The target was a peptidase S54 rhomboid domain-containing protein from Psathyrellaceae.

Target sequence: MSFLHRTLFRQSCLMRNTANSRSFLTSTKQSLRYHPSRGWNPPPKRGYLDFLDRIPQKTVMYGILGVNGLVFGAWYMSQQKYKYERDPSAYLWMHQHFTSSWQNLRQGRYWTLLTSCFSHQDMAHIFFNGFTFFFTAPVVLQMIGSKRFIFLYMGCGLVSSAASLLYARYVDKRDRPSLGASGAIYSVTSFLACAAPTLSFYIYGIIPVPAWLLVSGIFAWDAYKTVQDKRGTVDTIGHLGGLAAGAASYIVLRRSMGRPLY

Starting nanobody, numbered sequentially: QVQLVESGGGLVQPGGSLRLSCAASGSDWELYSMGWYRQAPGEQRESVASMDYEGNADYADSVKGRFTISRDNAKNTVALQMNSLKPEDTAVYYCHAIFYEPPGYADYWGQGTQVTVSS

The two are predicted to dock like this:
Amino acid sequence: MSFLHRTLFRQSCLMRNTANSRSFLTSTKQSLRYHPSRGWNPPPKRGYLDFLDRIPQKTVMYGILGVNGLVFGAWYMSQQKYKYERDPSAYLWMHQHFTSSWQNLRQGRYWTLLTSCFSHQDMAHIFFNGFTFFFTAPVVLQMIGSKRFIFLYMGCGLVSSAASLLYARYVDKRDRPSLGASGAIYSVTSFLACAAPTLSFYIYGIIPVPAWLLVSGIFAWDAYKTVQDKRGTVDTIGHLGGLAAGAASYIVLRRSMGRPLY
Amino acid sequence: QVQLVESGGGLVQPGGSLRLSCAASGSDWELYSMGWYRQAPGEQRESVASMDYEGNADYADSVKGRFTISRDNAKNTVALQMNSLKPEDTAVYYCHAIFYEPPGYADYWGQGTQVTVSS
């Protein structure tokens, strides 16, 4: 009885080459002794939305940056119409469709849980989010591919928005809206810190800070501000939700893959 | 810096009416929402009525049908018409607003105006 090669450990390299030529260097018979399990078990499950992995990773990164930029441009133009033409209609429309709030949910605008994650009303806000994303996203994209990254980003953004909304509804007891990408970006950052905790980020290009320390510091600061009720206008609950969702996503993904991500 | 200025409180007999008014100043932008909270002695502050930037009003169950909120977005003012007042409506009434302040939204409160319903 011949030893079966571990087809699975060759999957990634193989894309088959997809060439397929190296998946056991098949001769036709290597495909193996087709054993009953191939014909007997249900076919391999197709991953949900697997076509998303065909999207180039740079396209995913610049696409998310581009959507953030377009939405910012729309906010900017709506603010200029309000300021210089005294016409608030576009500015109000942006609130209806691009902020997360209890009022928007009651009006049936469920997309705002996600569209709010692409919204920025000021330059400093979008700059810092874009900068953080630009330097953290490529690493995570390489680790998990385009499909899983899109689900991580969008799913953790939704979790962050939901956390902020529930806190505003049931703890603050005011309909305080939220917007911004930082919840989703913090989830990418915390995922990276779980996967590569010693990877360094350079403050001012000089001071190396390992990822685990950076994320731990952000968590501690936002938790402190939340407990002291000193959050000001910063959505610390969305930040904490994003950090937690990113870490949880790492744990779930690592277990479902059955191996280290690297 | 947004400032809220309330007016219109006072003493009134049961069944009477009052109109509270609040003006917001110090902002060029339309407020996200404006409304009224109240706090009776020994109780927690509670929402009375609010109106969002779309004109949707929310009322506490205890005031539905008796109170009417209105808002003038051009002047950033909100008014609360209080009819059929009851002694349990006695409280300090606070103007409340939510406004965008980078990078998010902030709450603003007035200093409060006393409403007393007593024979």

All structures and effects on binding described here came from computational prediction, not laboratory measurement.

The first variant changed the binder's Tyr53 to Glu in CDR2 and Tyr100 to Phe in CDR3, and was disfavored by the calculation relative to the starting template. In a shifted pose, Phe100 left the target's Gln121 and Asp122 for Tyr91, Leu92 and His95. Glu53, however, lost the old ring's packing against target Leu92, His95 and Gln96, a helical surface that probably suited a carboxylate poorly.

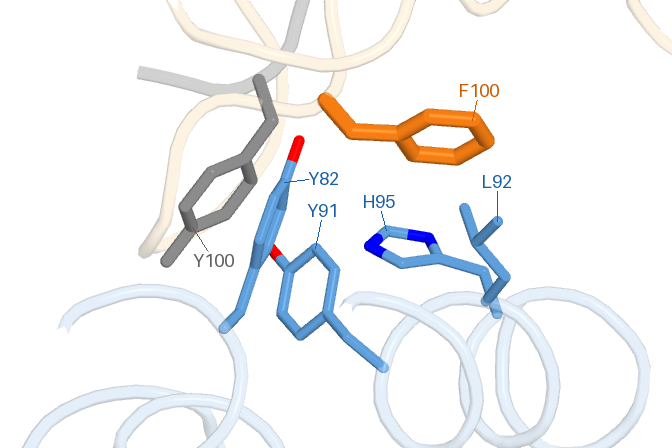
Tyr100 to Phe near target Tyr82, Tyr91, Leu92 and His95, with the old binder overlaid on the new pose, the old side chain gray, the new orange and the target blue. Only one of the repeated predictions is pictured each time, with dashes for its possible hydrogen bonds; the text counts only contacts that most of the models share.

Tyr53 to Glu, this time with Pro102 to Gln and Pro103 to Thr in CDR3, was expected to give a weaker binder. The prolines' replacements found new partners as the pose moved, but Glu53 only grazed the target. The shared change cast suspicion on losing that ring, without isolating it.

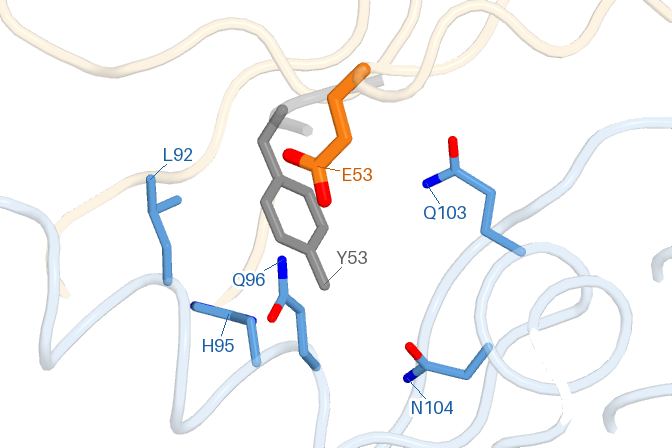
Tyr53 to Glu beside target Leu92, His95, Gln96 and Gln103.

Asp28 to Ser and Glu30 to Tyr in CDR1, together with Tyr100 to Met, were favored, and this variant became the template. Ser28 gained a backbone hydrogen bond to target Tyr82, while Tyr30 kept the glutamate's contacts and added target Pro88. Met100 traded polar neighbors for the target's Tyr91, Leu92 and His95. Covering this largely hydrophobic patch plausibly helped, though no single change could be credited.

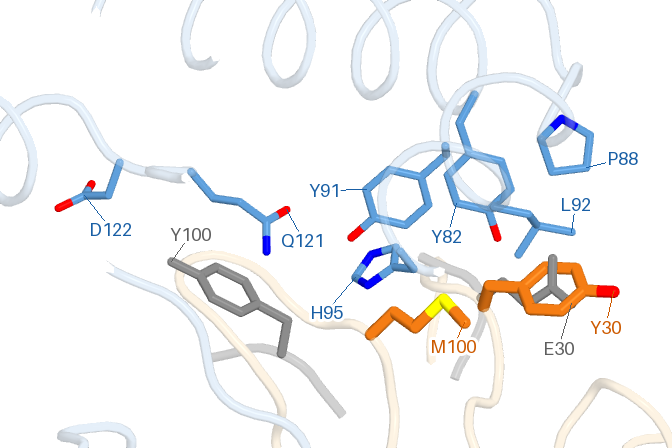
Glu30 to Tyr and Tyr100 to Met among target Tyr82, Pro88, Tyr91, Leu92 and His95.

On that template, the calculation disfavored Asn56 to Ser in CDR2 with Met100 to Phe and Pro103 to Gly. Ser56 still hydrogen-bonded to target Gln107, and Phe100 covered the same residues as methionine. Gly103 exchanged packing on target Asp122 for a backbone bond to Gln121, and CDR1 lost some contact. A looser CDR3 may have contributed.

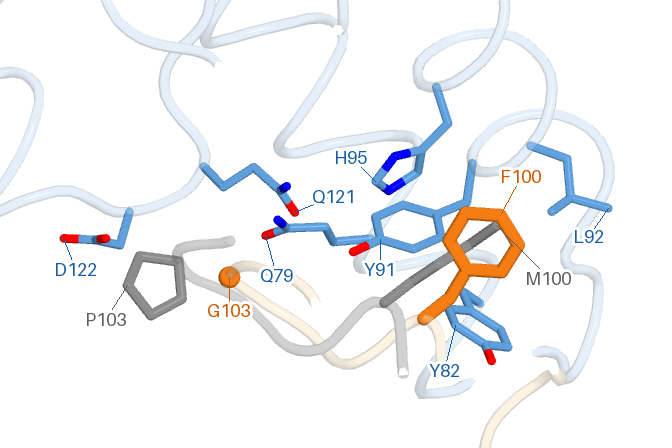
Met100 to Phe and Pro103 to Gly with target Tyr91, Leu92, His95, Gln121 and Asp122.

A variant with Tyr32 to Phe in CDR1, Asp58 to Gly in CDR2 and Asp107 to Val in CDR3 was expected to be a much weaker binder. Phe32 still rested on target Pro177. Gone were the salt bridges from Asp58 to target Arg106 and Arg169, and from Asp107 to target Arg174 and Arg176, suggesting that these arginines needed acidic partners.

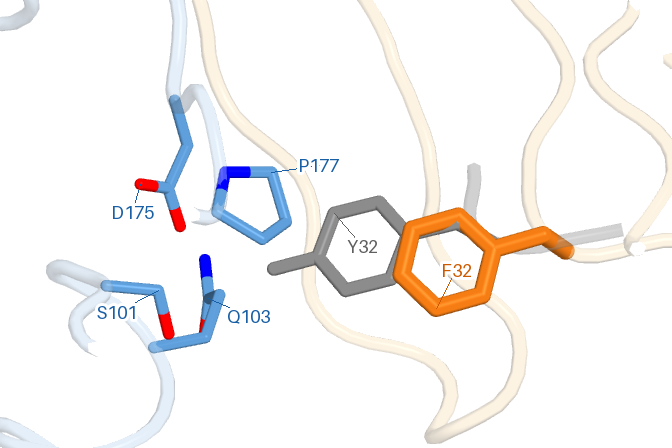
Tyr32 to Phe near target Ser101, Gln103, Asp175 and Pro177.

Within CDR2, Asp52 to Ser, Tyr53 to Met and Asn56 to Gln were together disfavored. Ser52 and Met53 preserved packing on target Gln103 and Leu92, respectively, but the longer Gln56 lost the hydrogen bond to target Gln107. That loss, or the missing ring at 53, may have been the cost.

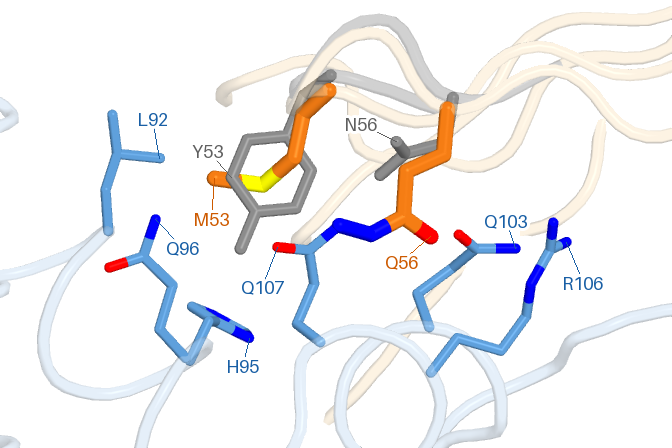
Tyr53 to Met and Asn56 to Gln facing target Leu92, Gln103 and Gln107.

The calculation strongly disfavored Tyr30 to Asp, Tyr32 to Asn and Pro103 to Asp. The short polar side chains in CDR1 gave up the rings' packing on target Tyr82, Pro88, Leu92 and Pro177, and the binder shifted. Position 103 also left target Asp122, perhaps repelled by the like charge.

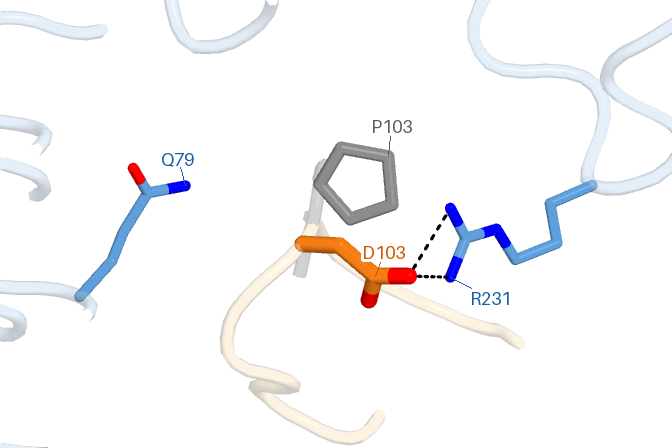
Pro103 to Asp near target Gln79 and Arg231, with the old binder overlaid on the new pose.

Tyr32 to Trp with Pro103 to Ser left predicted binding about the same. The larger ring kept target Pro177, added His95, Ser101 and Gln103, and hydrogen-bonded to the Asp175 backbone. The binder's Ser103 made a backbone bond to target Thr233. The extra contacts brought no clear benefit, and the template stayed.

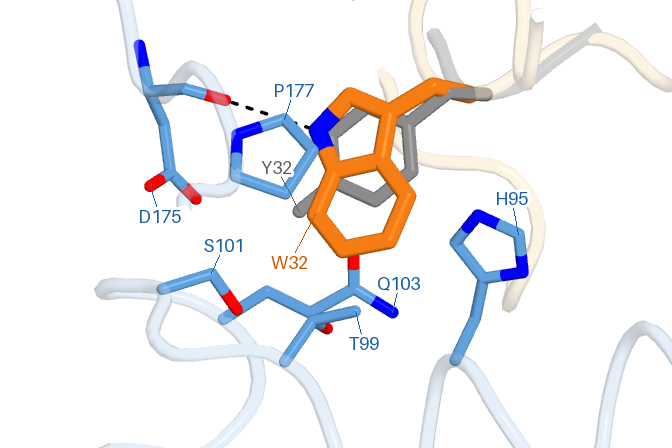
Tyr32 to Trp among target His95, Ser101, Gln103, Asp175 and Pro177.

A weaker binder was expected from Tyr32 to Phe, Gly104 to Ile and Asp107 to Tyr. Phe32 widened its contacts, and Ile104 in CDR3 settled against target Leu179. Neutral Tyr107 could not replace the salt bridges to target Arg174 and Arg176, which probably outweighed the added packing.

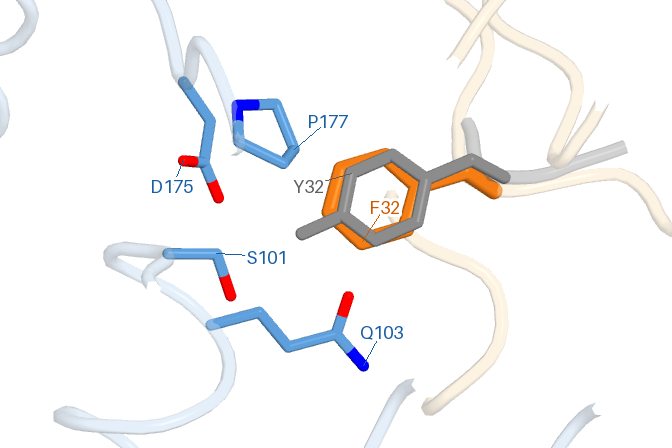
Tyr32 to Phe beside target Gln103, Asp175 and Pro177.

In CDR3, Met100 to Gln, Tyr105 to Arg and Asp107 to Tyr were strongly disfavored. The binder could not be placed reliably, so its new contacts were unknown. In the template, Tyr105 had lain against target His95, Thr99, Pro177 and Leu179, hydrogen-bonding to the first two. Arginine may have fitted poorly there, especially with target Arg176 nearby.

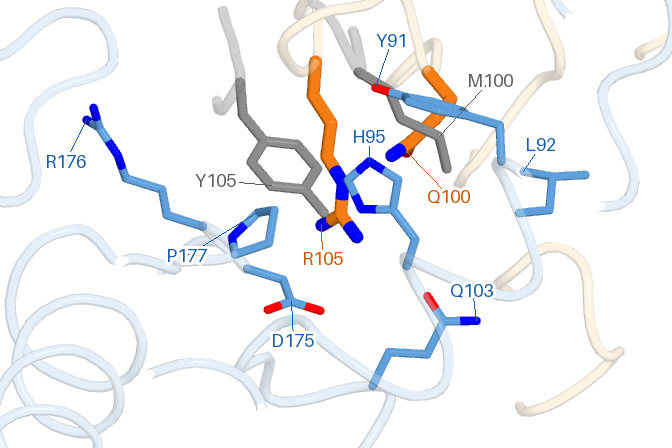
Tyr105 to Arg and Met100 to Gln with target Tyr91, His95, Arg176 and Pro177.

Trp29 to Gly in CDR1, with Asp58 to Tyr and Asp107 to Val, was expected to weaken binding. Glycine surrendered the indole's packing on target Gln79, Tyr82 and Tyr91, and both aspartates' salt bridges vanished. Tyr58 did lean on target Arg106, possibly softening the loss compared with the earlier Gly58 variant.

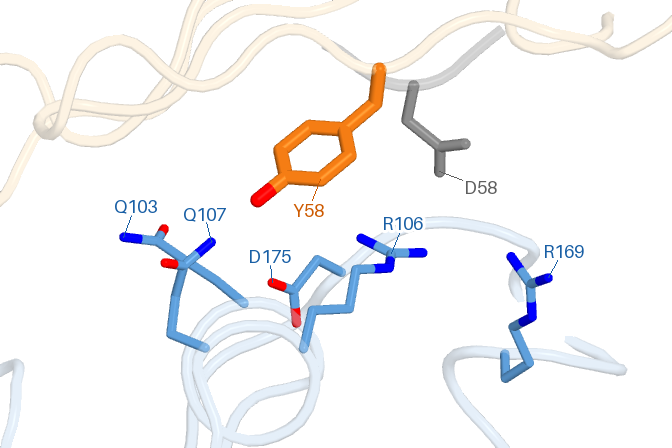
Asp58 to Tyr near target Arg106, Arg169 and Asp175.

The calculation was essentially indifferent to Ser28 to Leu with Asp52 to Gly, and neither was kept. Leu28 lost the backbone bond to target Tyr82, and Gly52 only brushed target Gln103. Both old contacts therefore seemed dispensable.

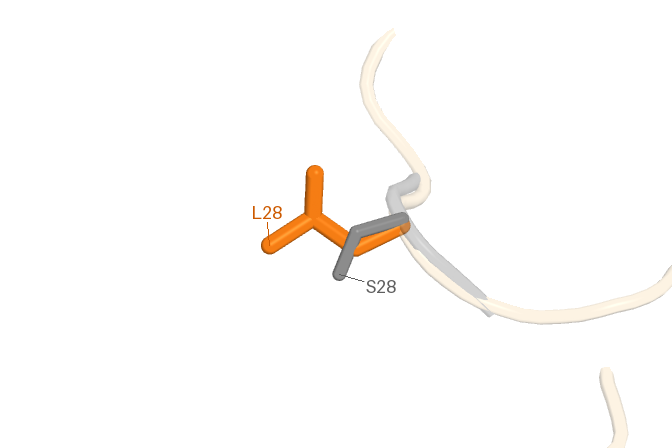
Ser28 to Leu, with no target residue close enough to draw.

With Tyr30 to Ser, Glu54 to Asp and Tyr105 to Phe, a much weaker binder was expected. The pose moved, and Ser30 no longer reached target Pro88 or Leu92. In CDR2, the shorter Asp54 lost the hydrogen bond to target Gln96 and the salt bridge to Arg109. Phe105, lacking a hydroxyl, lost the hydrogen bonds to target His95 and Thr99. Even conservative changes could thus remove specific interactions.

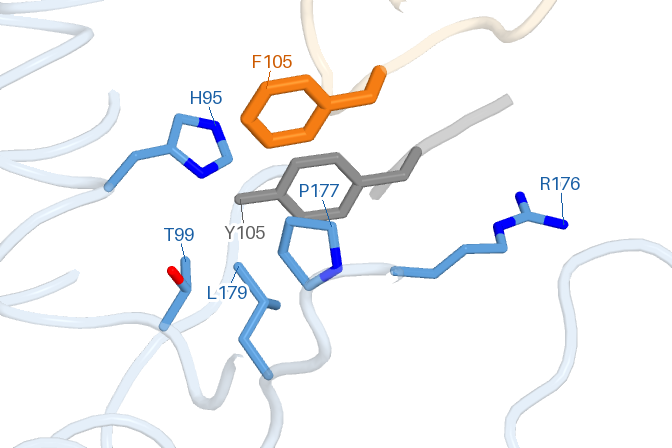
Tyr105 to Phe among target His95, Thr99, Arg176, Pro177 and Leu179.

Trp29 to Asp with Met100 to Phe made little predicted difference, leaving the template in place. Asp29 replaced broad packing with a hydrogen bond to target Tyr82, while Phe100 added packing on that same residue. Either one change compensated for the other, or the tryptophan mattered less than its size suggested.

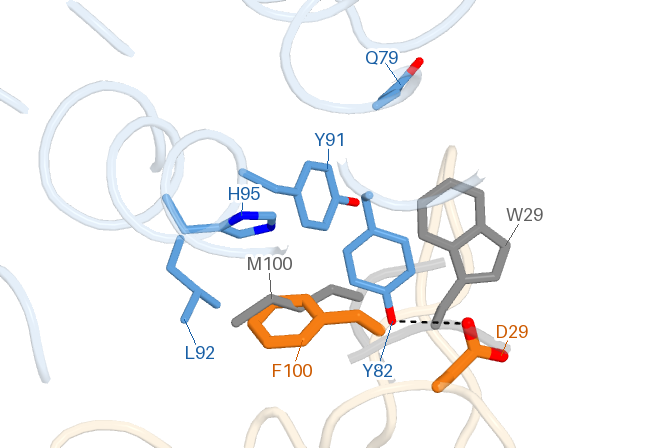
Met100 to Phe and Trp29 to Asp near target Gln79, Tyr82, Tyr91, Leu92 and His95.

Tyr53 to Phe with Glu101 to Gly was expected to give a stronger binder, and both entered the template. Tyr53 had by then packed only on target Leu92, whereas Phe53 also reached His95 and Gln96, and the binder's Tyr32 regained a hydrogen bond to target Ser101. Position 101 made little contact before or after, so any benefit from glycine was probably indirect, perhaps letting CDR3 settle differently.

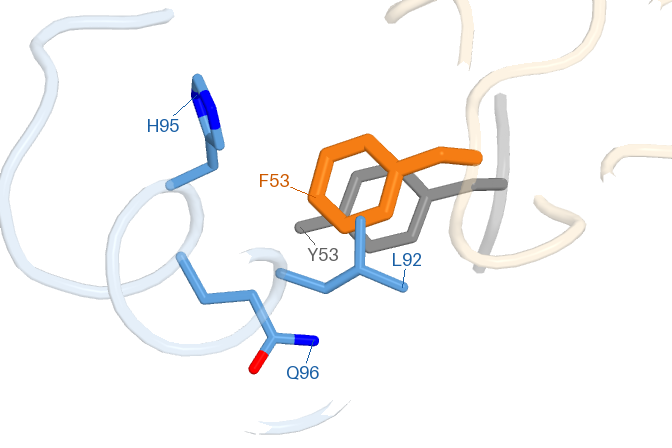
Tyr53 to Phe beside target Leu92, His95 and Gln96.

Against this template, Tyr30 to Asp, Pro102 to Thr and Tyr105 to Ser were heavily disfavored. All three new residues merely skimmed the target in a shifted pose. Small side chains apparently could not replace the ring at 30 on target Tyr82, Pro88 and Leu92, or the ring at 105 between target His95 and Pro177.

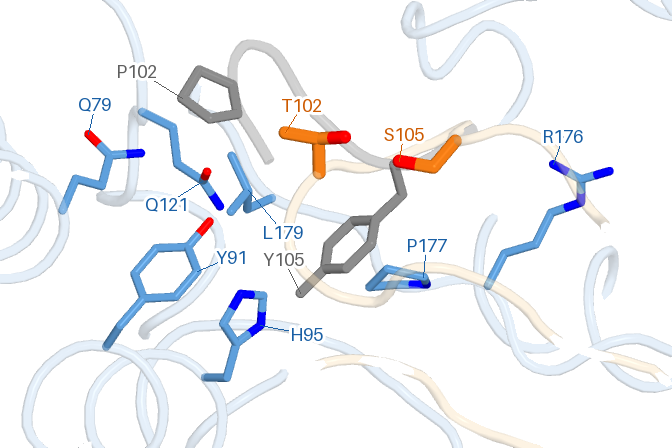
Tyr105 to Ser and Pro102 to Thr with target His95, Gln121, Arg176 and Pro177.

Gly101 to Arg, Pro103 to Leu and Tyr105 to Trp were expected to make a far weaker binder. Arg101 and Leu103 found contacts, but Trp105 retained only target Arg176 and Pro177, losing the tyrosine's hydrogen bonds. The binder moved and CDR1 lost contacts too. Aromatic bulk alone seemed insufficient at 105.

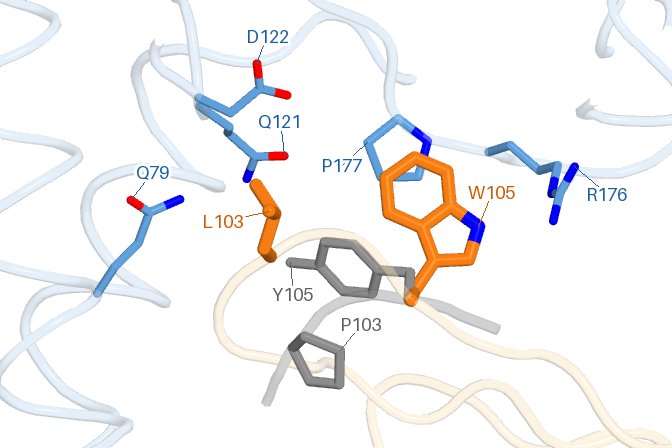
Tyr105 to Trp and Pro103 to Leu near target Gln121, Asp122, Arg176 and Pro177, with the old binder overlaid on the new pose.

The best design overall carried Asp28 to Ser, Glu30 to Tyr, Tyr53 to Phe, Tyr100 to Met and Glu101 to Gly. It was favored over the start, and its interface was predicted with confidence.

Final sequence: QVQLVESGGGLVQPGGSLRLSCAASGSSWYLYSMGWYRQAPGEQRESVASMDFEGNADYADSVKGRFTISRDNAKNTVALQMNSLKPEDTAVYYCHAIFMGPPGYADYWGQGTQVTVSS

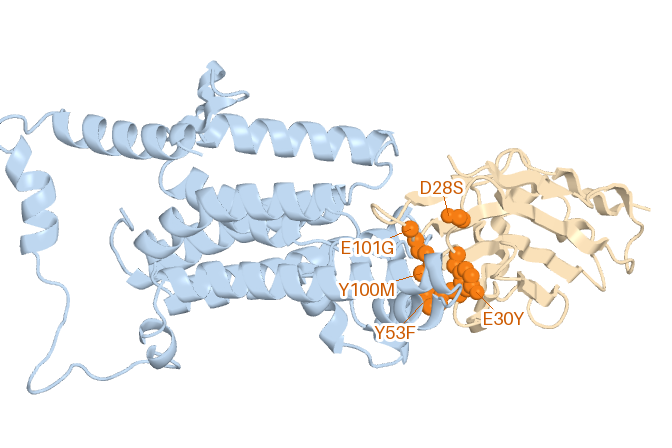
The final complex, with the target pale blue, the binder pale orange and side chains differing from the start as orange spheres.

Because changes always came in groups, the preferences at single positions remained inferences. The predictions favored a binder that covered the target's helical surface from Tyr82 to Gln96 with rings at 30 and 53 and a hydrophobic side chain such as methionine at 100. They also favored Tyr105, hydrogen-bonded to target His95 and Thr99, and acids facing the target's arginines, most clearly Asp107 and less certainly Glu54 and Asp58. Binder positions 28, 29, 52 and 103 tolerated some changes, and 32 accepted a larger ring. The changes to avoid, by these predictions, were a small polar residue at 30, loss of the ring at 53, loss of the charge at 107, and replacement of Tyr105, even by another aromatic residue.